Substitutions in an antibody Fv against Gar1

Our target was the H/ACA RNA-protein complex protein Gar1, from unclassified Candidatus Bathyarchaeota.

Target sequence: MKRLQRVGHVLHLSSNRNLIVRAEGRLPKIGWKAVDENLKVVGEIFDIIGPVSSPYISIRPKTQNIESFVGKPVYVIVPSHEREKRKR

Starting heavy chain (HC) and light chain (LC), each numbered sequentially: VH: QVQLVQSGAEVKKPGSSVKVSCKASGGTFSNDQISWVRQAPGQGLEYLGYITLSDGVANYNEKFKGRVTITADKSTSTAYMELSSLRSEDTAVYYCAREIYNEYHVGTGVDVWGQGTMVTVSS VL: DVVMTQSPLSLPVTLGQPASISCRSSQSLQDPVLKLLLNWFQQRPGQSPRRLIYKVSNRDSGVPDRFSGSGSGTDFTLKISRVEAEDVGVYYCMQMQDDSETFGQGTKLEIK

Every structure here was computed, so take each binding effect as a prediction, not a measurement.

Variant 1. We began with HC Thr52Asp in CDR-H2. The threonine's contacts were unknown, since the starting design could not be placed reliably. I'd call this a predicted winner for binding, and it was carried forward. The aspartate lay against Gar1 Ser80 and hydrogen-bonded to it, perhaps anchoring the loop to that helix.

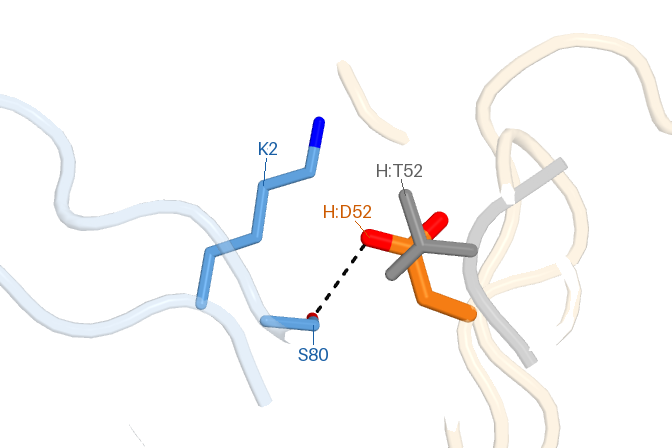
HC Thr52Asp, with the old side chain gray, the new one orange, and Gar1 Lys2 and Ser80 blue. Only one of the repeated predictions is pictured each time, with dashes for its possible hydrogen bonds; the text counts only contacts that most of the models share.

Variant 2. HC Glu99Met/LC Asp31Val replaced a CDR-H3 glutamate that grazed Gar1 Met1 and a CDR-L1 aspartate that salt-bridged Gar1 Arg6 and hydrogen-bonded to Tyr75. In our screen, the pair was predicted to weaken binding greatly. No dependable pose emerged. Losing the aspartate's polar bonds was a plausible cause, though neither substitution was isolated.

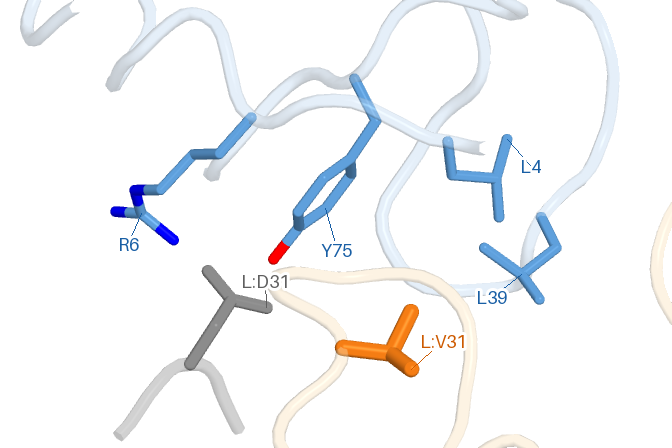
LC Asp31Val, overlaid on the earlier pose, with Gar1 Arg6 and Tyr75.

Variant 3. HC Val106Tyr enlarged a CDR-H3 residue that rested on Gar1 Ile77 and shared a backbone hydrogen bond with Leu39. It was annotated as sharply lowering predicted affinity. The Fv found no clear placement, suggesting that the ring was too large for this hydrophobic patch.

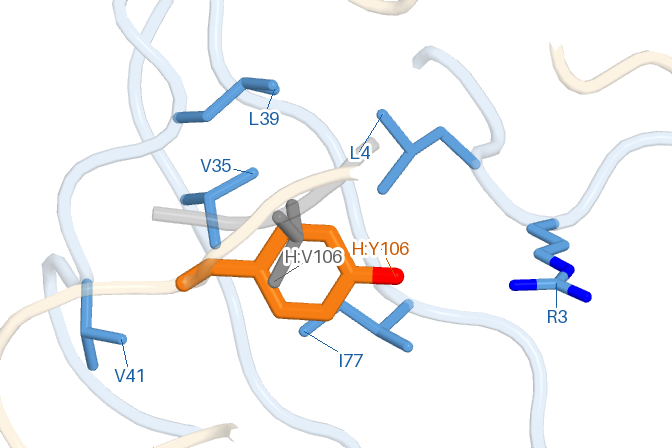
HC Val106Tyr with Gar1 Leu4, Leu39, Val41 and Ile77.

Variant 4. HC Tyr50Ser/LC Leu34Trp changed a CDR-H2 tyrosine hydrogen-bonded to Gar1 Ser80 and a CDR-L1 leucine nestled against Gar1 Leu4 and Tyr75. I'd call this a heavy loser for predicted binding. Its pose was uncertain; serine may have been too short, tryptophan too bulky, or both.

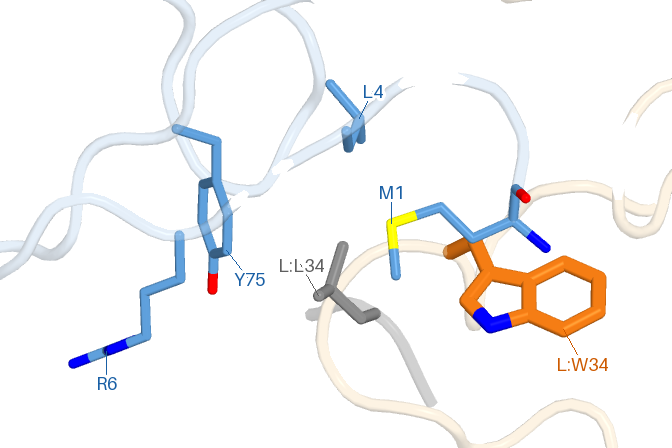
LC Leu34Trp with Gar1 Met1, Leu4, Arg6 and Tyr75.

Variant 5. LC Met96Phe/Glu101Arg altered CDR-L3, where the methionine touched Gar1 Met1 and the glutamate salt-bridged Gar1 Arg3 and Arg83. Our screen predicted much weaker binding. No trustworthy contacts could be read. Placing arginine between arginines probably caused repulsion, although the phenylalanine may also have hurt.

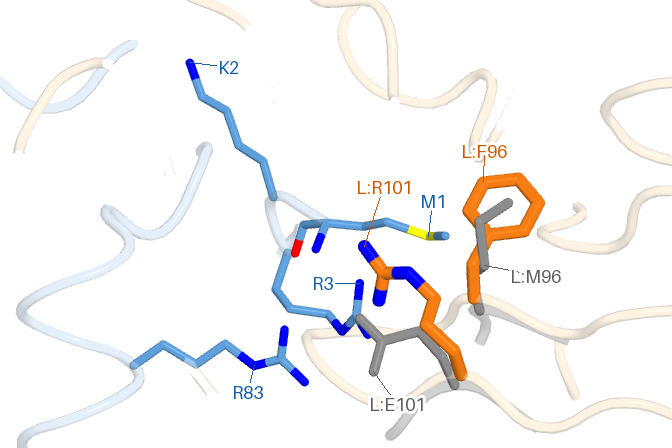
LC Met96Phe/Glu101Arg, overlaid on the earlier pose, with Gar1 Met1, Arg3 and Arg83.

Variant 6. LC Val33Tyr/Glu101Leu replaced that same glutamate and a CDR-L1 valine lying against Gar1 Glu37 and Tyr75. The prediction marked it as strongly affinity-lowering. The complex had no settled geometry. Leucine cannot form salt bridges and tyrosine needs more room than valine, so either could have been responsible.

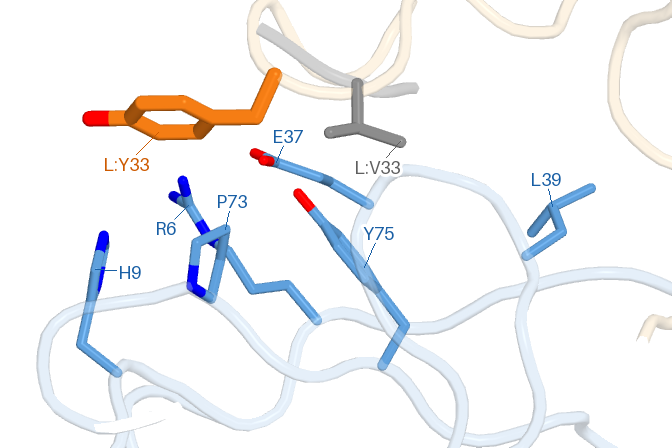
LC Val33Tyr with Gar1 Glu37, Leu39 and Tyr75.

Variant 7. HC Tyr104Glu/LC Lys35Asp changed a CDR-H3 tyrosine that skimmed Gar1 Lys40 and Val41, and a CDR-L1 lysine without a lasting contact. I'd call this a big winner for predicted binding, and both substitutions joined the best design so far. The glutamate only brushed Gar1 Leu39 through Val41, and the aspartate had no steady partner. Elsewhere, contacts with Gar1 Lys2, Leu39 and Lys87 appeared, while bonds to Ser80 and Arg83 were lost. Direct contacts explained little; the added negative charge may have suited this basic target.

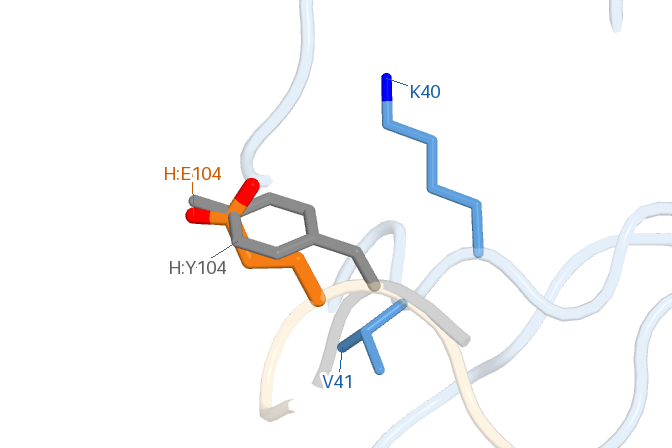
HC Tyr104Glu with Gar1 Lys40 and Val41.

Variant 8. HC Asp55Phe replaced a CDR-H2 aspartate hydrogen-bonded to the backbone of Gar1 His81. In our screen, it was predicted to weaken binding severely. The Fv could not be positioned with confidence, perhaps because phenylalanine has no polar group to make that bond.

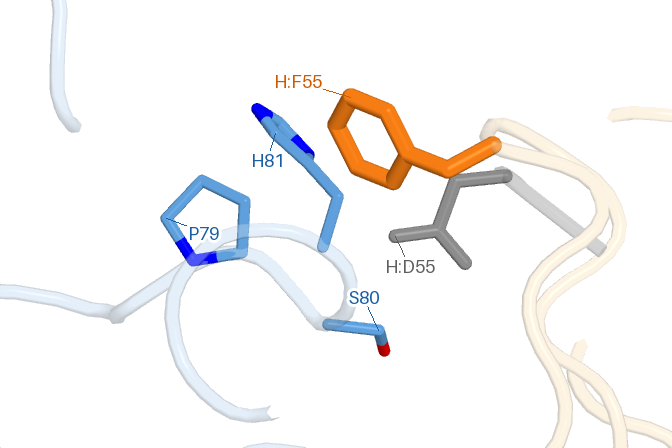
HC Asp55Phe with Gar1 Pro79, Ser80 and His81.

Variant 9. HC Glu103Arg/LC Leu34Phe changed a CDR-H3 glutamate lightly touching Gar1 Val41 and the leucine on Gar1 Leu4 and Tyr75. It was annotated as greatly lowering computed affinity. The pose moved: arginine still grazed Val41, phenylalanine kept only Leu4, and HC Gln33 lost Gar1 Met1. Either the charge reversal or the larger ring could have displaced the Fv.

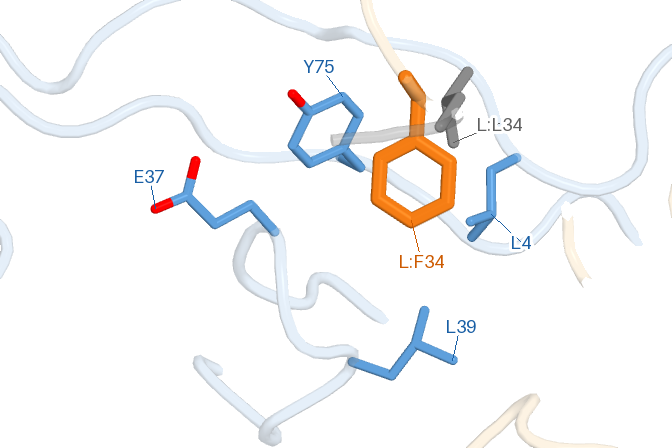
LC Leu34Phe with Gar1 Leu4, Glu37, Leu39 and Tyr75.

Variant 10. HC Tyr101Glu/LC Leu34Tyr replaced a CDR-H3 tyrosine resting on Gar1 Lys2, along with the same leucine. I'd call it a loser for predicted binding. In a shifted pose, the glutamate kept Lys2 and salt-bridged Gar1 Lys33, while the new tyrosine met Gar1 Arg3, Val78 and the Glu84 backbone. Those gains apparently failed to repay lost CDR-H2 contacts, including the bridge from HC Asp52 to Gar1 Lys2.

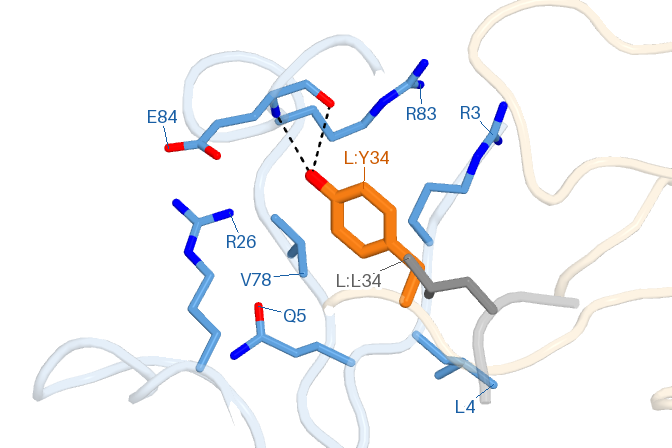
LC Leu34Tyr with Gar1 Arg3, Val78 and Glu84, the earlier binder overlaid on the new pose.

Variant 11. LC Val33Tyr came alone this time, replacing the valine against Gar1 Glu37 and Tyr75. Our screen predicted far weaker binding. The Fv shifted, the tyrosine touched Gar1 Gly25 and made a backbone hydrogen bond with Arg6, and LC Asp31 lost its hold on Gar1 Arg6 and Tyr75. The ring probably did not fit the valine's place.

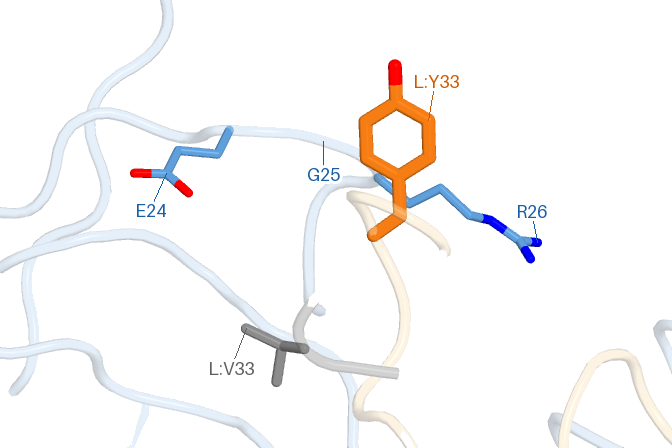
LC Val33Tyr with Gar1 Glu24, Gly25 and Arg26, the earlier binder overlaid on the new pose.

Variant 12. LC Asp31Arg reversed the charge of the residue bonded to Gar1 Arg6 and Tyr75. The prediction labelled it severely affinity-lowering. The arginine found no stable partner, and LC Leu34 lost Gar1 Tyr75. Repulsion from Arg6 likely outweighed the neighboring residues' new packing against Gar1 Leu4 and Leu39.

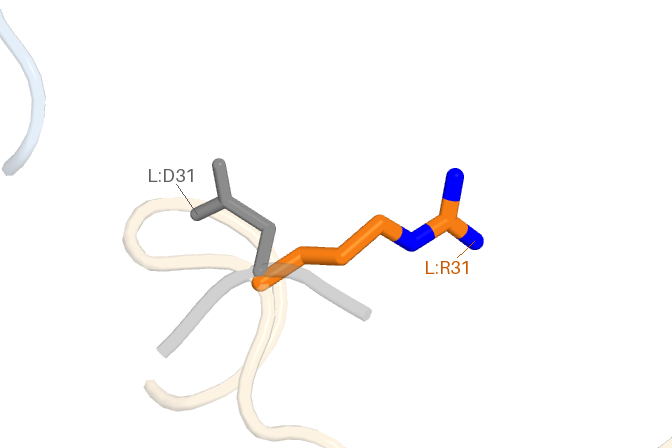
LC Asp31Arg, with the earlier binder overlaid on the new pose.

Variant 13. HC Asn59Gln/Val106Ile lengthened a CDR-H2 asparagine that brushed Gar1's Ser80 helix and the valine now against Gar1 Met1, Leu39 and Ile77. I'd call it roughly neutral for predicted binding, and it was not kept. Glutamine hydrogen-bonded to Gar1 Glu84; isoleucine touched Gar1 Met1, Val41 and Ile77 and retained the Leu39 backbone bond. Conserving the chemistry seemed to preserve the fit.

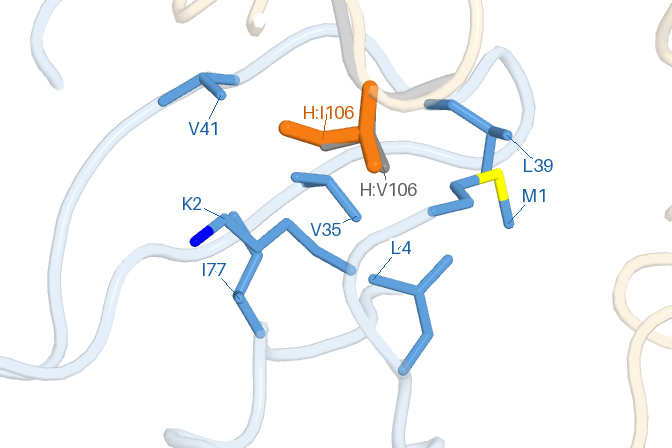
HC Val106Ile with Gar1 Met1, Leu39, Val41 and Ile77.

Variant 14. HC Asp55Tyr/LC Lys55Ser replaced the aspartate bonded to Gar1's His81 backbone and a CDR-L2 lysine lying on Gar1 Leu39. In our screen, it was predicted to weaken binding. Tyrosine leaned on Gar1 Pro79 and His81, serine made no persistent contact, and HC Gln33 lost Gar1 Met1. The ring's packing apparently could not offset the combined losses.

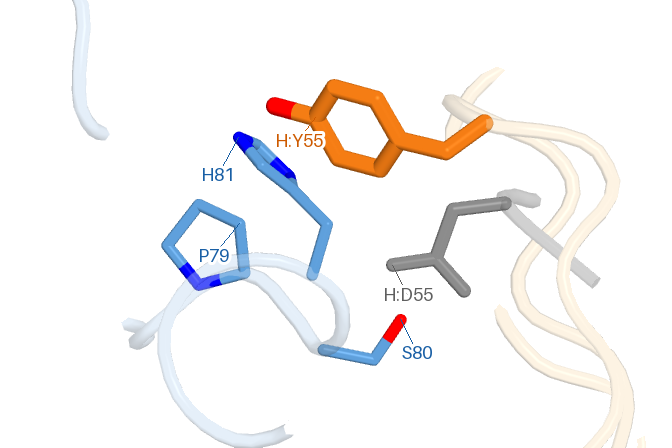
HC Asp55Tyr with Gar1 Pro79, Ser80 and His81.

Variant 15. LC Asp31Phe again replaced the aspartate that held Gar1 Arg6 and Tyr75. It was annotated as lowering predicted affinity. Phenylalanine packed against both but offered neither salt bridge nor hydrogen bond, suggesting that this site rewarded polar pairing over contact alone.

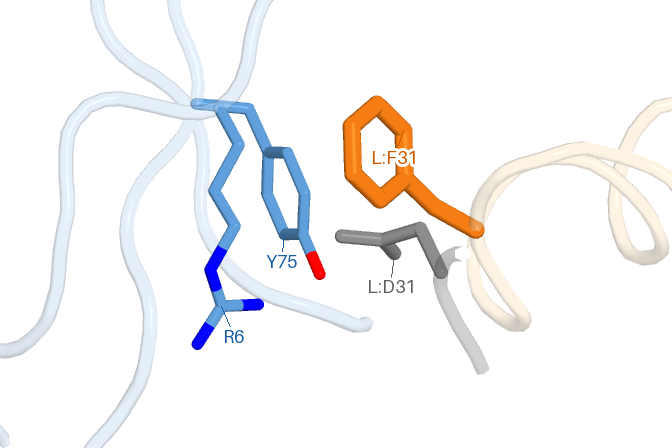
LC Asp31Phe with Gar1 Arg6 and Tyr75.

Variant 16. HC Gln33Asp/LC Asn39Tyr changed a CDR-H1 glutamine hydrogen-bonded to Gar1's Met1 backbone and a CDR-L1 asparagine with no regular target partner. I'd call this a predicted winner for binding, and both were carried forward. Aspartate salt-bridged Gar1 Lys2, tyrosine grazed Met1, and HC Tyr50 and Asn59 gained hydrogen bonds to Gar1 Ser80, though CDR-L3 lost some bonds to Gar1 Arg83. The new charge pair may have helped, but the substitutions were never separated.

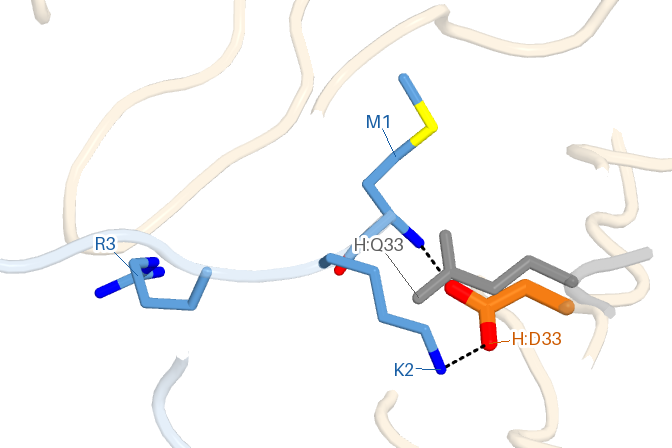
HC Gln33Asp with Gar1 Met1, Lys2 and Arg3.

Variant 17. HC Tyr101Leu/LC Leu34Gln replaced a tyrosine that now touched Gar1 Lys2 and Ile77 and hydrogen-bonded to Lys33, plus the leucine on Gar1 Leu4 and Tyr75. Our screen predicted much weaker binding than for the best design so far. No reliable pose remained, possibly reflecting the lost ring and hydroxyl, a polar glutamine on a hydrophobic patch, or both.

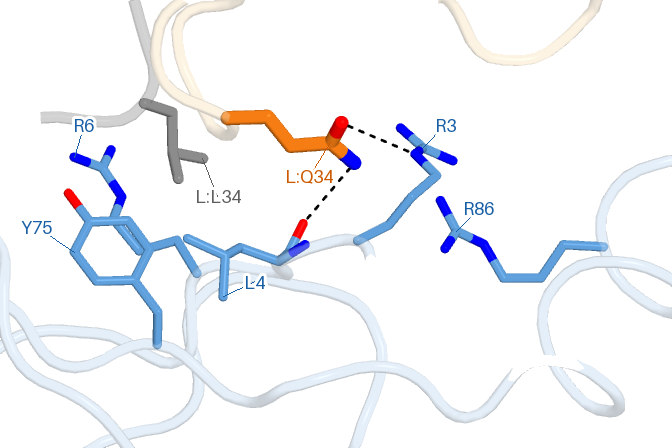
LC Leu34Gln with Gar1 Leu4, Arg6 and Tyr75.

The best design overall was variant 16, carrying HC Gln33Asp/Thr52Asp/Tyr104Glu and LC Lys35Asp/Asn39Tyr. Its interface was confidently modelled, and its predicted binding far exceeded that of the start.

Its sequence: VH: QVQLVQSGAEVKKPGSSVKVSCKASGGTFSNDDISWVRQAPGQGLEYLGYIDLSDGVANYNEKFKGRVTITADKSTSTAYMELSSLRSEDTAVYYCAREIYNEEHVGTGVDVWGQGTMVTVSS VL: DVVMTQSPLSLPVTLGQPASISCRSSQSLQDPVLDLLLYWFQQRPGQSPRRLIYKVSNRDSGVPDRFSGSGSGTDFTLKISRVEAEDVGVYYCMQMQDDSETFGQGTKLEIK

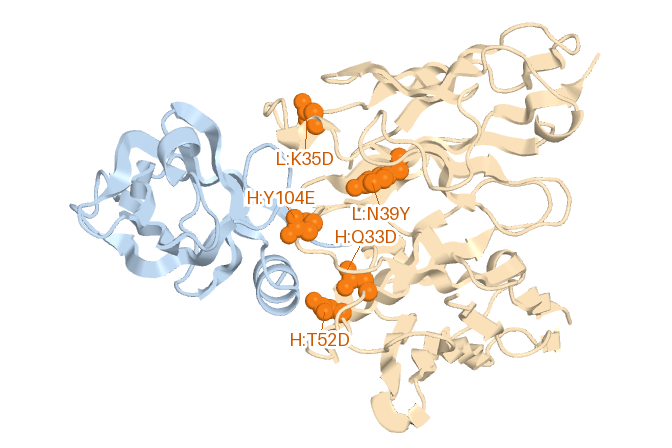
The final complex, with Gar1 pale blue, the Fv pale orange, and substituted side chains as orange spheres.

So what did Gar1 want? The predictions favored acidic side chains facing its basic residues: HC Asp33 and Asp52 at Gar1 Lys2, HC Glu103 at Gar1 Lys33 and Lys62, HC Glu104 at Gar1 Lys40, LC Asp31 at Gar1 Arg6, and LC Glu101 at Gar1 Arg83. They favored compact aliphatic residues, HC Val106 and LC Val33 and Leu34, over the patch formed by Gar1 Leu4, Leu39, Tyr75 and Ile77. Hydrogen bonds from HC Tyr50, Asp52 and Asn59 held Gar1 Ser80, HC Tyr101 supplied both a ring and a hydrogen bond, and LC Met94 and Met96 covered Gar1 Met1.

The predictions argued against tyrosine at HC 106 or LC 33, and against giving up the aspartate at LC 31 or HC 55. Every replacement of LC Leu34, LC Glu101 or HC Tyr101 also fared poorly, although always alongside another substitution.